Biochemist: The target is a NIPSNAP domain-containing protein from Pseudomonadota, possibly just one domain of it. Where does the binder sit?

Structural biologist: Against a helical stretch and the neighbouring strands. Every structure and binding outcome we discuss is computed, not measured.

Biochemist: The target sequence is: MIIEQRTYTVKPGAVPAYLDFYMREAMEVQKRHLPNMIGYFSTEFGTLNQIIHMWGYADLDERARCRAELYADPAWQTAVKKLLEMIEVMESKILVPAPFSPIQ

The starting design, an 81-residue minibinder, is: SEEFRELLYEFFSKVGKLYKSGRISSSTASNIEEFSMFKILESEDPEALKRELVEKVKEILENTDGGGEEIAREFLEFLRQ

Backbone model:
């Protein structure tokens, strides 16, 4: 399994509004197309105003299929436009679990 | 539409292959996908989106070190199908 970690820096003070909107309008649509939410977090200390979330895929081809389905869904297109109004920076990494990781 | 979904699949797949083969860095791959997202959300016409994606990829690669012209040409050929 590979894990995509996405890190968003949102506008100062926007984390509560982001998470509320995501929960109400975006989460179920996203989970309909993405197979494995590993976690969804915000920063409490350190670099503030960040949302960090992680999704598991079998490989990069599955990731490509799932994201294509997601972005072709009009419900997602509507929801993500609202999220993007709050997001200032988006970063992504593809992670490979170490042999001793409890997540494999 | 089905054509739109297939274009997105081919686009994301090509970016992933370039990254996996080491031809672009992880940050370059993220930039390509991130900036393409805005074009994807604005477009309802697959043919127009193809041209816009190719132009954005070319822009991003011209602003990075090495290999960009060849990779942009490959994107052009890949998306013409």
């Amino acid at each position: 399994m590979i894990i995509e970690q996405r890190t968003y820096t949102v506008k100062p003070g926007a984390v509560p509004a982001y998470l509320d909107f995501y929960m109400r309008e975006a989460m179920e649509v996203q989970k309909r197309h993405l197979p494995n939410m590993i976690g969804y977090f915000s920063t409490e200390f350190g670099t503030l105003n960040q949302i960090i979330h992680m999704w598991g895929y079998a490989d990069l081809d599955e990731r490509a299929r799932c994201r294509a389905e997601l972005y072709a869904d009009p419900a997602w297109q509507t929801a993500v436009k609202k999220l993007l109004e709050m997001i200032e920076v988006m970063e992504s990494k593809i992670l490979v679990p170490a042999p001793f990781s409890p997540i494999q | 539409s089905e054509e739109f979904r297939e274009l997105l699949y081919e686009f994301f797949s090509k970016v992933g292959k370039l990254y996996k083969s080491g031809r672009i860095s992880s940050s370059t791959a993220s930039n390509i996908e991130e900036f393409s997202m805005f074009k994807i959300l604005e477009s309802e016409d697959p043919e127009a989106l193809k041209r816009e994606l190719v132009e954005k990829v070319k822009e991003i690669l011209e602003n990075t070190d090495g290999g960009g012209e060849e990779i942009a040409r490959e994107f052009l050929e890949f998306l013409r199908q």

How do they meet?

Structural biologist: On the binder's first helix, F4, R5, L8, Y9 and F12 lie along the target between D61 and A72. On its second helix, E33 forms a salt bridge with target R63, E34 hydrogen-bonds to the backbone of target M90, and M37, F38, I40 and L41 cover a patch including target Y71 and L84. Each variant is built on the best design so far, the reference, and compared with it.

Biochemist: What comes of F to L at position 12 and S to I at position 30 in the binder?

Structural biologist: Predicted affinity is lower. F12 rests on target A64, R67 and A68, whereas the smaller leucine misses A68. On the second helix, I30 gains contact with target S92, but binder M37 loses target L84 and M90. The ring may cover this surface better, though either change could be responsible.

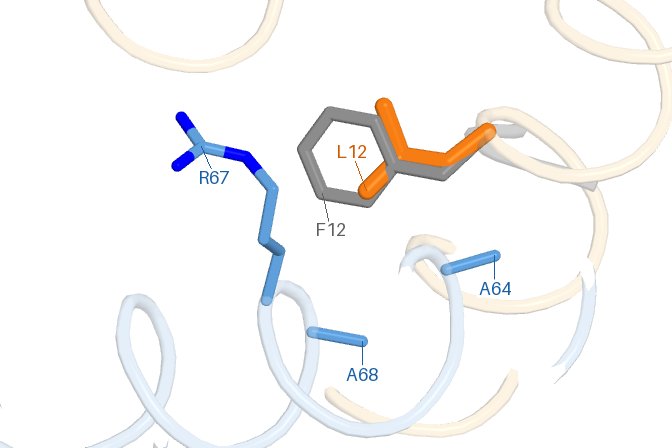
F to L at position 12 beside target A64, R67 and A68, with the old side chain gray, the new one orange and target residues blue. Only one of the repeated predictions is pictured each time, with dashes for its possible hydrogen bonds; the text goes by what most predictions agree on, which may be fewer bonds.

Biochemist: Next are Y to M at position 9, S to V at position 13 and S to L at position 30.

Structural biologist: Predicted binding is much weaker, with no reliable placement of the binder. Y9 ordinarily hydrogen-bonds to target D61 and lies against A64 and R65, while both serines only graze the target. Methionine cannot donate that bond, which may contribute.

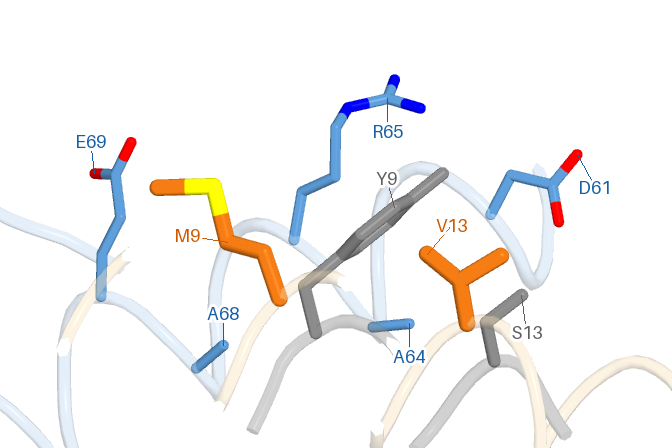
Y to M at position 9 and S to V at position 13, with target D61, A64, R65, A68 and E69.

Biochemist: And S to A at position 13 with F to E at position 38?

Structural biologist: Predicted affinity is higher, so this becomes the reference. A13 brushes target A64, much as serine did. E38 gives up phenylalanine's contact with target L84, and binder M37 loses it too. The contacts do not explain the gain, although alanine generally favors a helix.

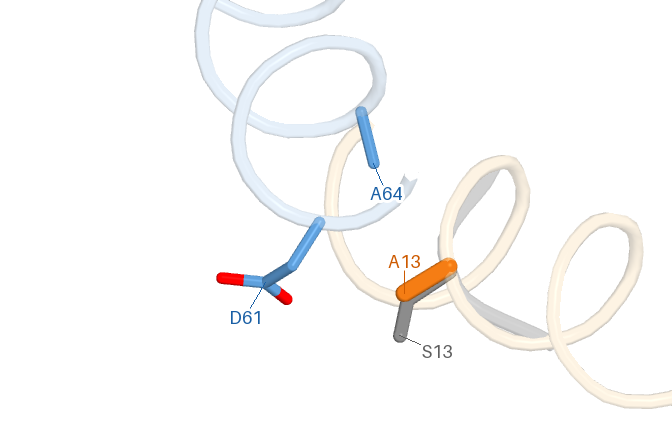
S to A at position 13, near target D61 and A64.

Biochemist: How about Y to R at position 9 and I to V at position 40?

Structural biologist: Predicted affinity falls sharply, and the binder's position is uncertain. I40 had only a glancing contact with target Y71, so losing the tyrosine's ring and hydrogen bond seems the larger disturbance.

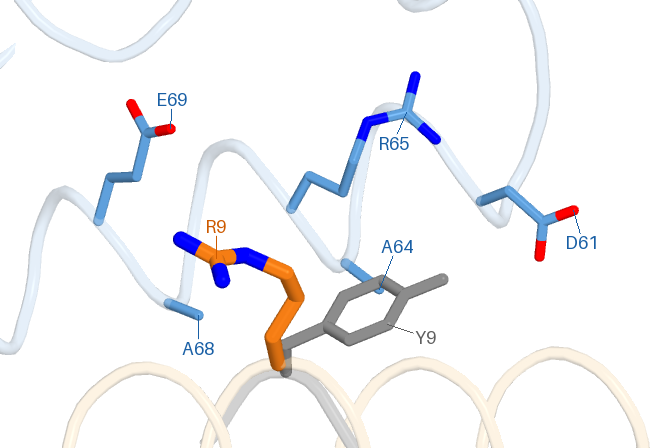
Y to R at position 9, with target D61, A64, R65, A68 and E69.

Biochemist: Suppose Y to R at position 9 comes with L to I at position 18 and T to E at position 28.

Structural biologist: Again predicted binding is far weaker, without a trustworthy pose. Neither L18 on the first helix nor T28 on the second had a lasting target contact. That casts suspicion on the arginine, though the others could affect the fold.

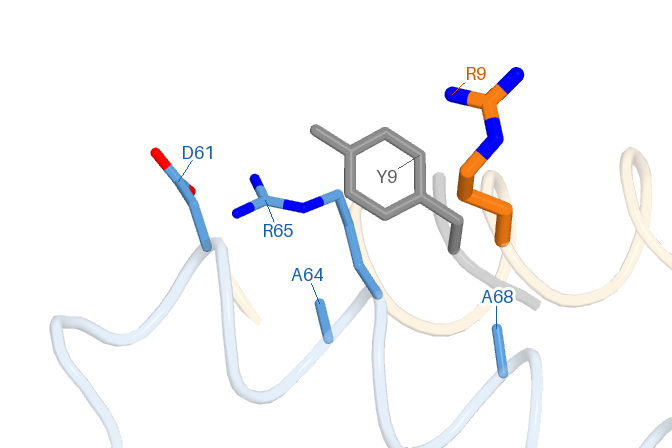
Y to R at position 9, alongside target D61, A64, R65 and A68.

Biochemist: What about Y to V at position 9, A to L at position 13 and Y to I at position 19?

Structural biologist: These first-helix changes lower predicted affinity. V9 trades tyrosine's contacts for target A68 alone. L13 reaches target D61 and A64, and I19 settles against target L60, but binder R5 loses target A68 and E69. The added nonpolar contacts apparently do not make up for the losses.

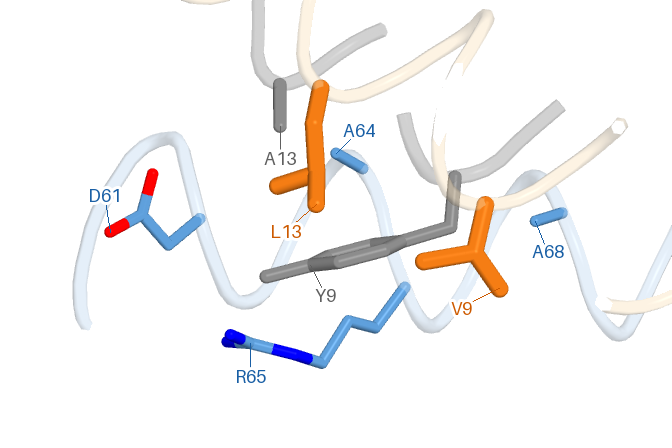
Y to V at position 9 and A to L at position 13, with target D61, A64, R65 and A68.

Biochemist: Take Y to E at position 9, A to I at position 13 and S to K at position 30.

Structural biologist: Predicted binding weakens greatly. E9 retains only target R65, I13 leans on target A64, and K30 just skims target M90. Glutamate replaces a hydrogen-bond donor with a negative charge near the acidic target D61, plausibly a poor match.

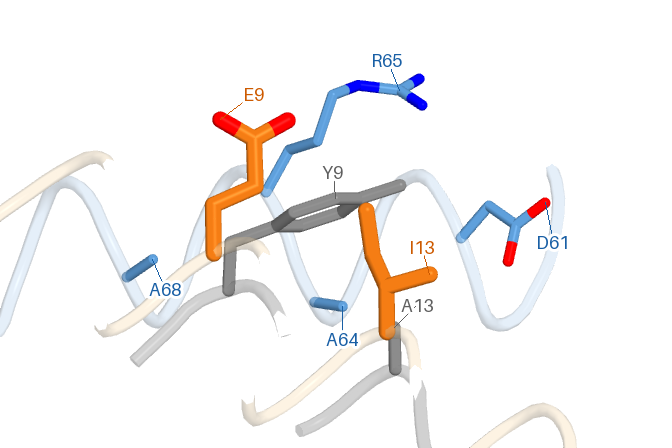
Y to E at position 9 and A to I at position 13, near target D61, A64, R65 and A68.

Biochemist: And R to L at position 5, F to S at position 12 and S to R at position 30?

Structural biologist: Predicted affinity is much lower, and no convincing complex emerges. R5 had spanned target A68, E69 and A72, and F12 had covered the adjoining stretch. Shortening both probably strips away too much surface, though the bulky R30 may also interfere.

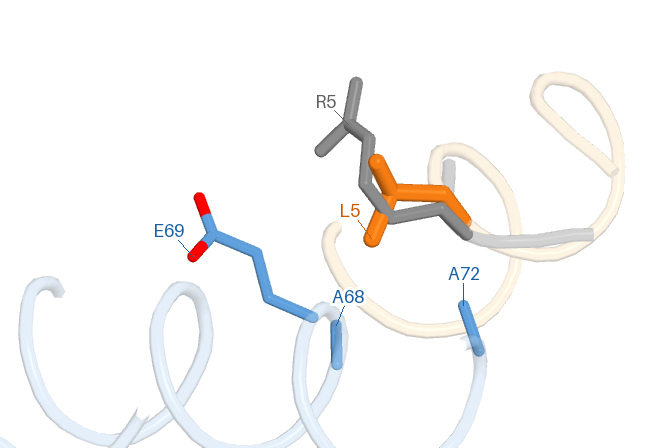
R to L at position 5, with target A68, E69 and A72.

Biochemist: What happens with Y to R at position 9, G to N at position 16 and S to A at position 30?

Structural biologist: Predicted binding is weaker. R9 merely grazes target A68, and A30 only brushes the strands. Where glycine hardly met the target, N16 contacts L60 and A64 and takes over the hydrogen bond to D61. Restoring that bond seems insufficient, perhaps because binder F4 and R5 lose contacts further along.

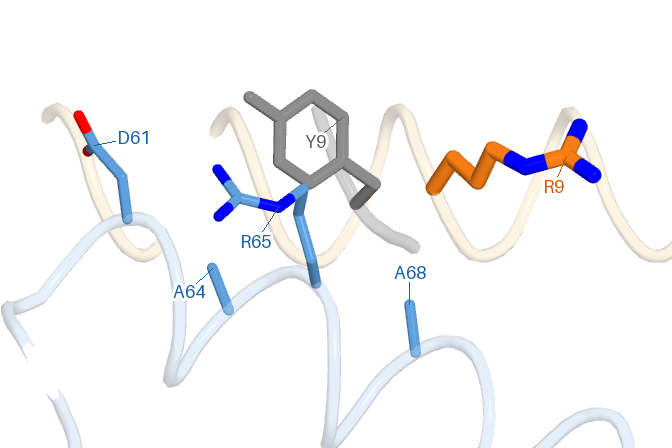
Y to R at position 9, shown with target D61, A64, R65 and A68.

Biochemist: Then R to F at position 5 with M to S at position 37?

Structural biologist: There is a large drop in predicted affinity. F5 keeps target A68 and E69 but misses A72, and S37 still touches target Y71. A ring lacks arginine's charge beside E69, and serine offers Y71 less nonpolar surface than methionine. Either could matter.

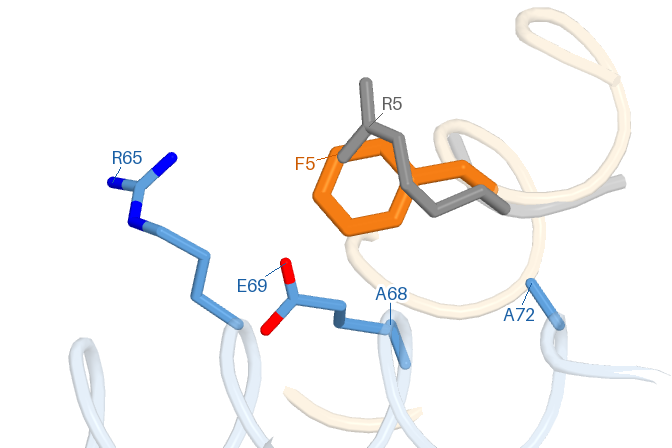
R to F at position 5, beside target R65, A68, E69 and A72.

Biochemist: Consider G to A at position 16, I to V at position 40 and K to L at position 50.

Structural biologist: Predicted binding is stronger, and all three carry forward. None of the new residues, including L50 on the third helix, holds a target contact, and the faint ones at 16 and 40 vanish. Elsewhere, binder L8 gains target A72, F12 gains Y71 and Y19 gains L60, while binder F4 and L41 lose some contact. Those gains also appeared in variants with weaker predicted binding, so they cannot be the whole explanation. Replacing glycine may steady the first helix.

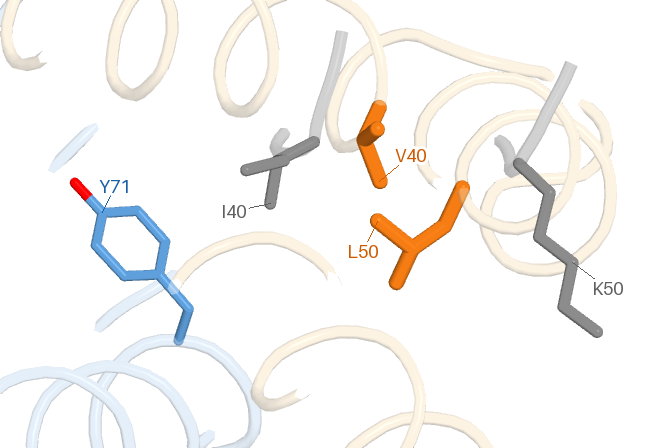
I to V at position 40 and K to L at position 50, with target Y71.

Biochemist: What do S to T at position 25 and E to Q at position 42 do?

Structural biologist: Predicted affinity is essentially unchanged, and the reference stays. Position 25 is in a loop and 42 on the second helix, and neither engages the target before or after. Binder S27 picks up target E91 without evident benefit.

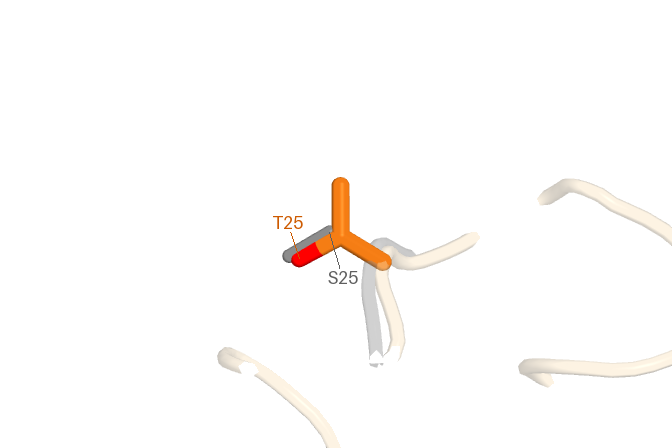
S to T at position 25, with no target residue near enough to draw.

Biochemist: And L to A at position 8, Y to R at position 9 and S to A at position 26?

Structural biologist: Predicted affinity is lower. A8 keeps target A68 but cannot reach Y71 and A72 as leucine did. R9 leaves target D61 for a salt bridge with E69, and binder K20 pairs with D61. A26 exchanges a hydrogen bond to target S92 for contact with K93. The new charge pairs apparently do not offset the lost packing.

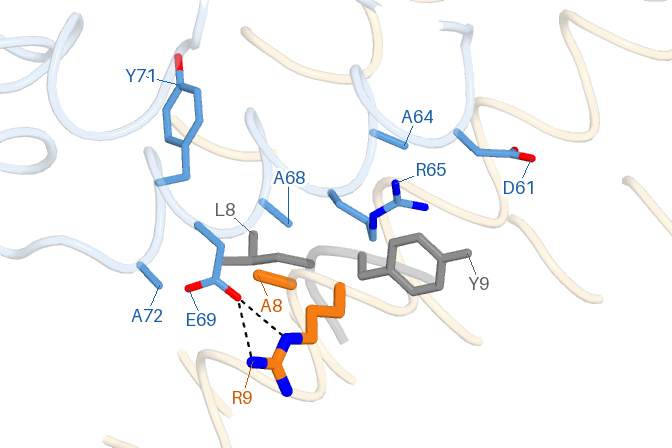
Y to R at position 9 and L to A at position 8, with target D61, A64, R65, A68, E69, Y71 and A72.

Biochemist: How does Y to R at position 9 fare with Y to L at position 19?

Structural biologist: Predicted binding is about the same, and neither change is kept. R9 again pairs with target E69, and binder K20 with D61. L19 keeps target L60 but loses I94. So Y9 is replaceable in some settings, perhaps when those salt bridges form and L8 remains.

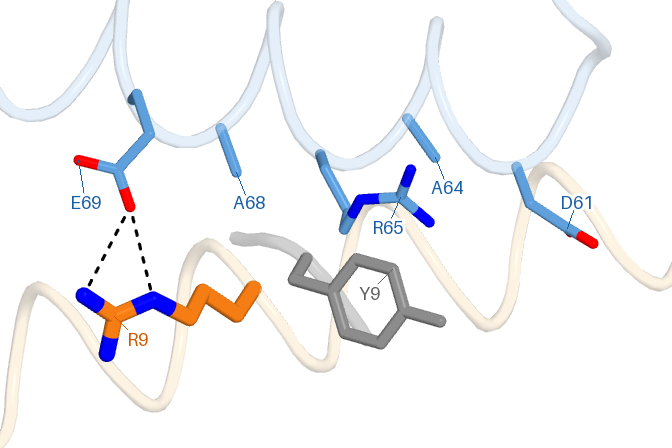
Y to R at position 9, among target D61, A64, R65, A68 and E69.

Biochemist: What about Y to F at position 9, E to M at position 33 and E to R at position 34?

Structural biologist: Predicted binding is far weaker. F9 stays on target A64 and R65 but has no hydroxyl for D61. In the reference, E33 forms salt bridges with target R63 and R67, while E34 pairs with target R6 and R67 and hydrogen-bonds to Y71. All of these disappear. Removing both acids and putting a positive charge among arginines is probably the main cost.

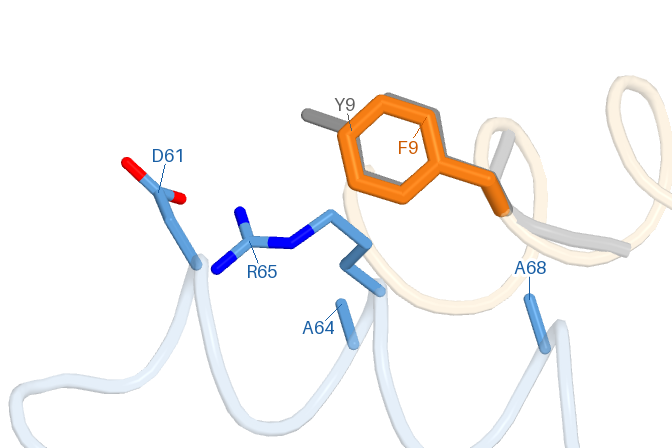
Y to F at position 9, with target D61, A64, R65 and A68.

Biochemist: And Y to F at position 19, S to A at position 26 and E to K at position 38?

Structural biologist: Predicted affinity is higher, making this the reference. F19 keeps target L60 and I94, nonpolar partners with no need for a hydroxyl. A26 loses serine's hydrogen bond but lies against target S92 and K93, while binder S30 now bonds to S92 and S27 meets target E91. K38 touches target L84, as E38 had come to do. A closer fit along the strand may help, but no single change can take the credit.

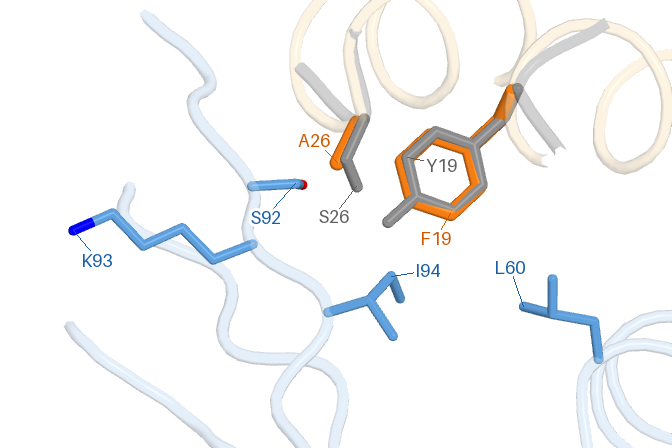
S to A at position 26 and Y to F at position 19, with target L60, S92, K93 and I94.

Biochemist: What follows from F to W at position 19 and M to I at position 37?

Structural biologist: Predicted binding weakens. W19 keeps target I94 but loses L60, and I37 still meets target Y71. Binder A26 and S27 lose their packing against the strand, suggesting that the larger ring or the branched isoleucine shifts the second helix.

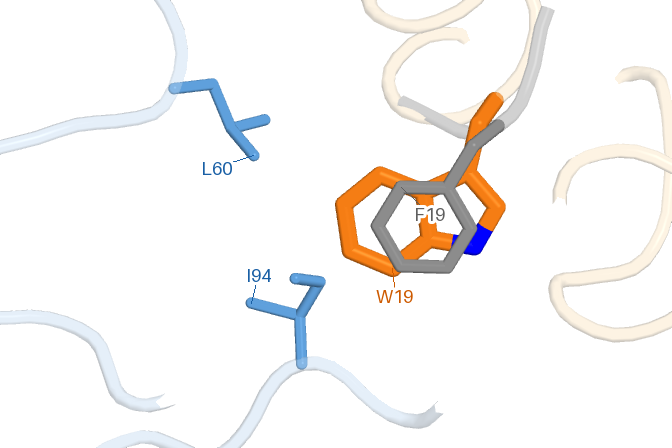
F to W at position 19, beside target L60 and I94.

Biochemist: Which design is best overall?

Structural biologist: The one carrying A13, A16, F19, A26, K38, V40 and L50. Its predicted affinity is far higher than the start's, and its interface is modelled with confidence.

Its sequence is: SEEFRELLYEFFAKVAKLFKSGRISASTASNIEEFSMKKVLESEDPEALLRELVEKVKEILENTDGGGEEIAREFLEFLRQ

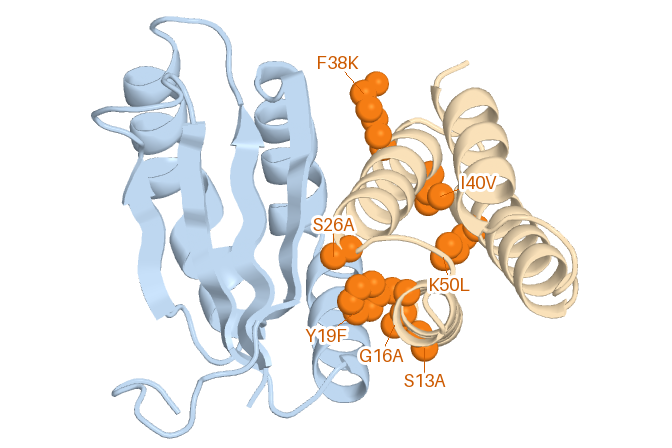
The whole final complex, with the target pale blue, the binder pale orange and side chains that differ from the start as orange spheres.

Biochemist: So what does this target want from a binder?

Structural biologist: The changes always came in groups, so individual preferences are inferences. On the binder's first helix, the predictions favor a long, basic R5 and substantial nonpolar side chains, L8 and F12, over the target surface from A64 to A72. Tyrosine is the dependable choice at 9, hydrogen-bonding to target D61, and phenylalanine at 19 spans target L60 and I94. Alanine suits 13 and 16.

On the second helix, they favor small residues at 26 and 30 against the strand, acids at 33 and 34 facing target R6, R63 and R67, and methionine at 37 against target Y71. They argue against shrinking 8 or 12, adding bulk at 30, placing an acid at 9 or tryptophan at 19, and above all giving up the acids that face the target's arginines.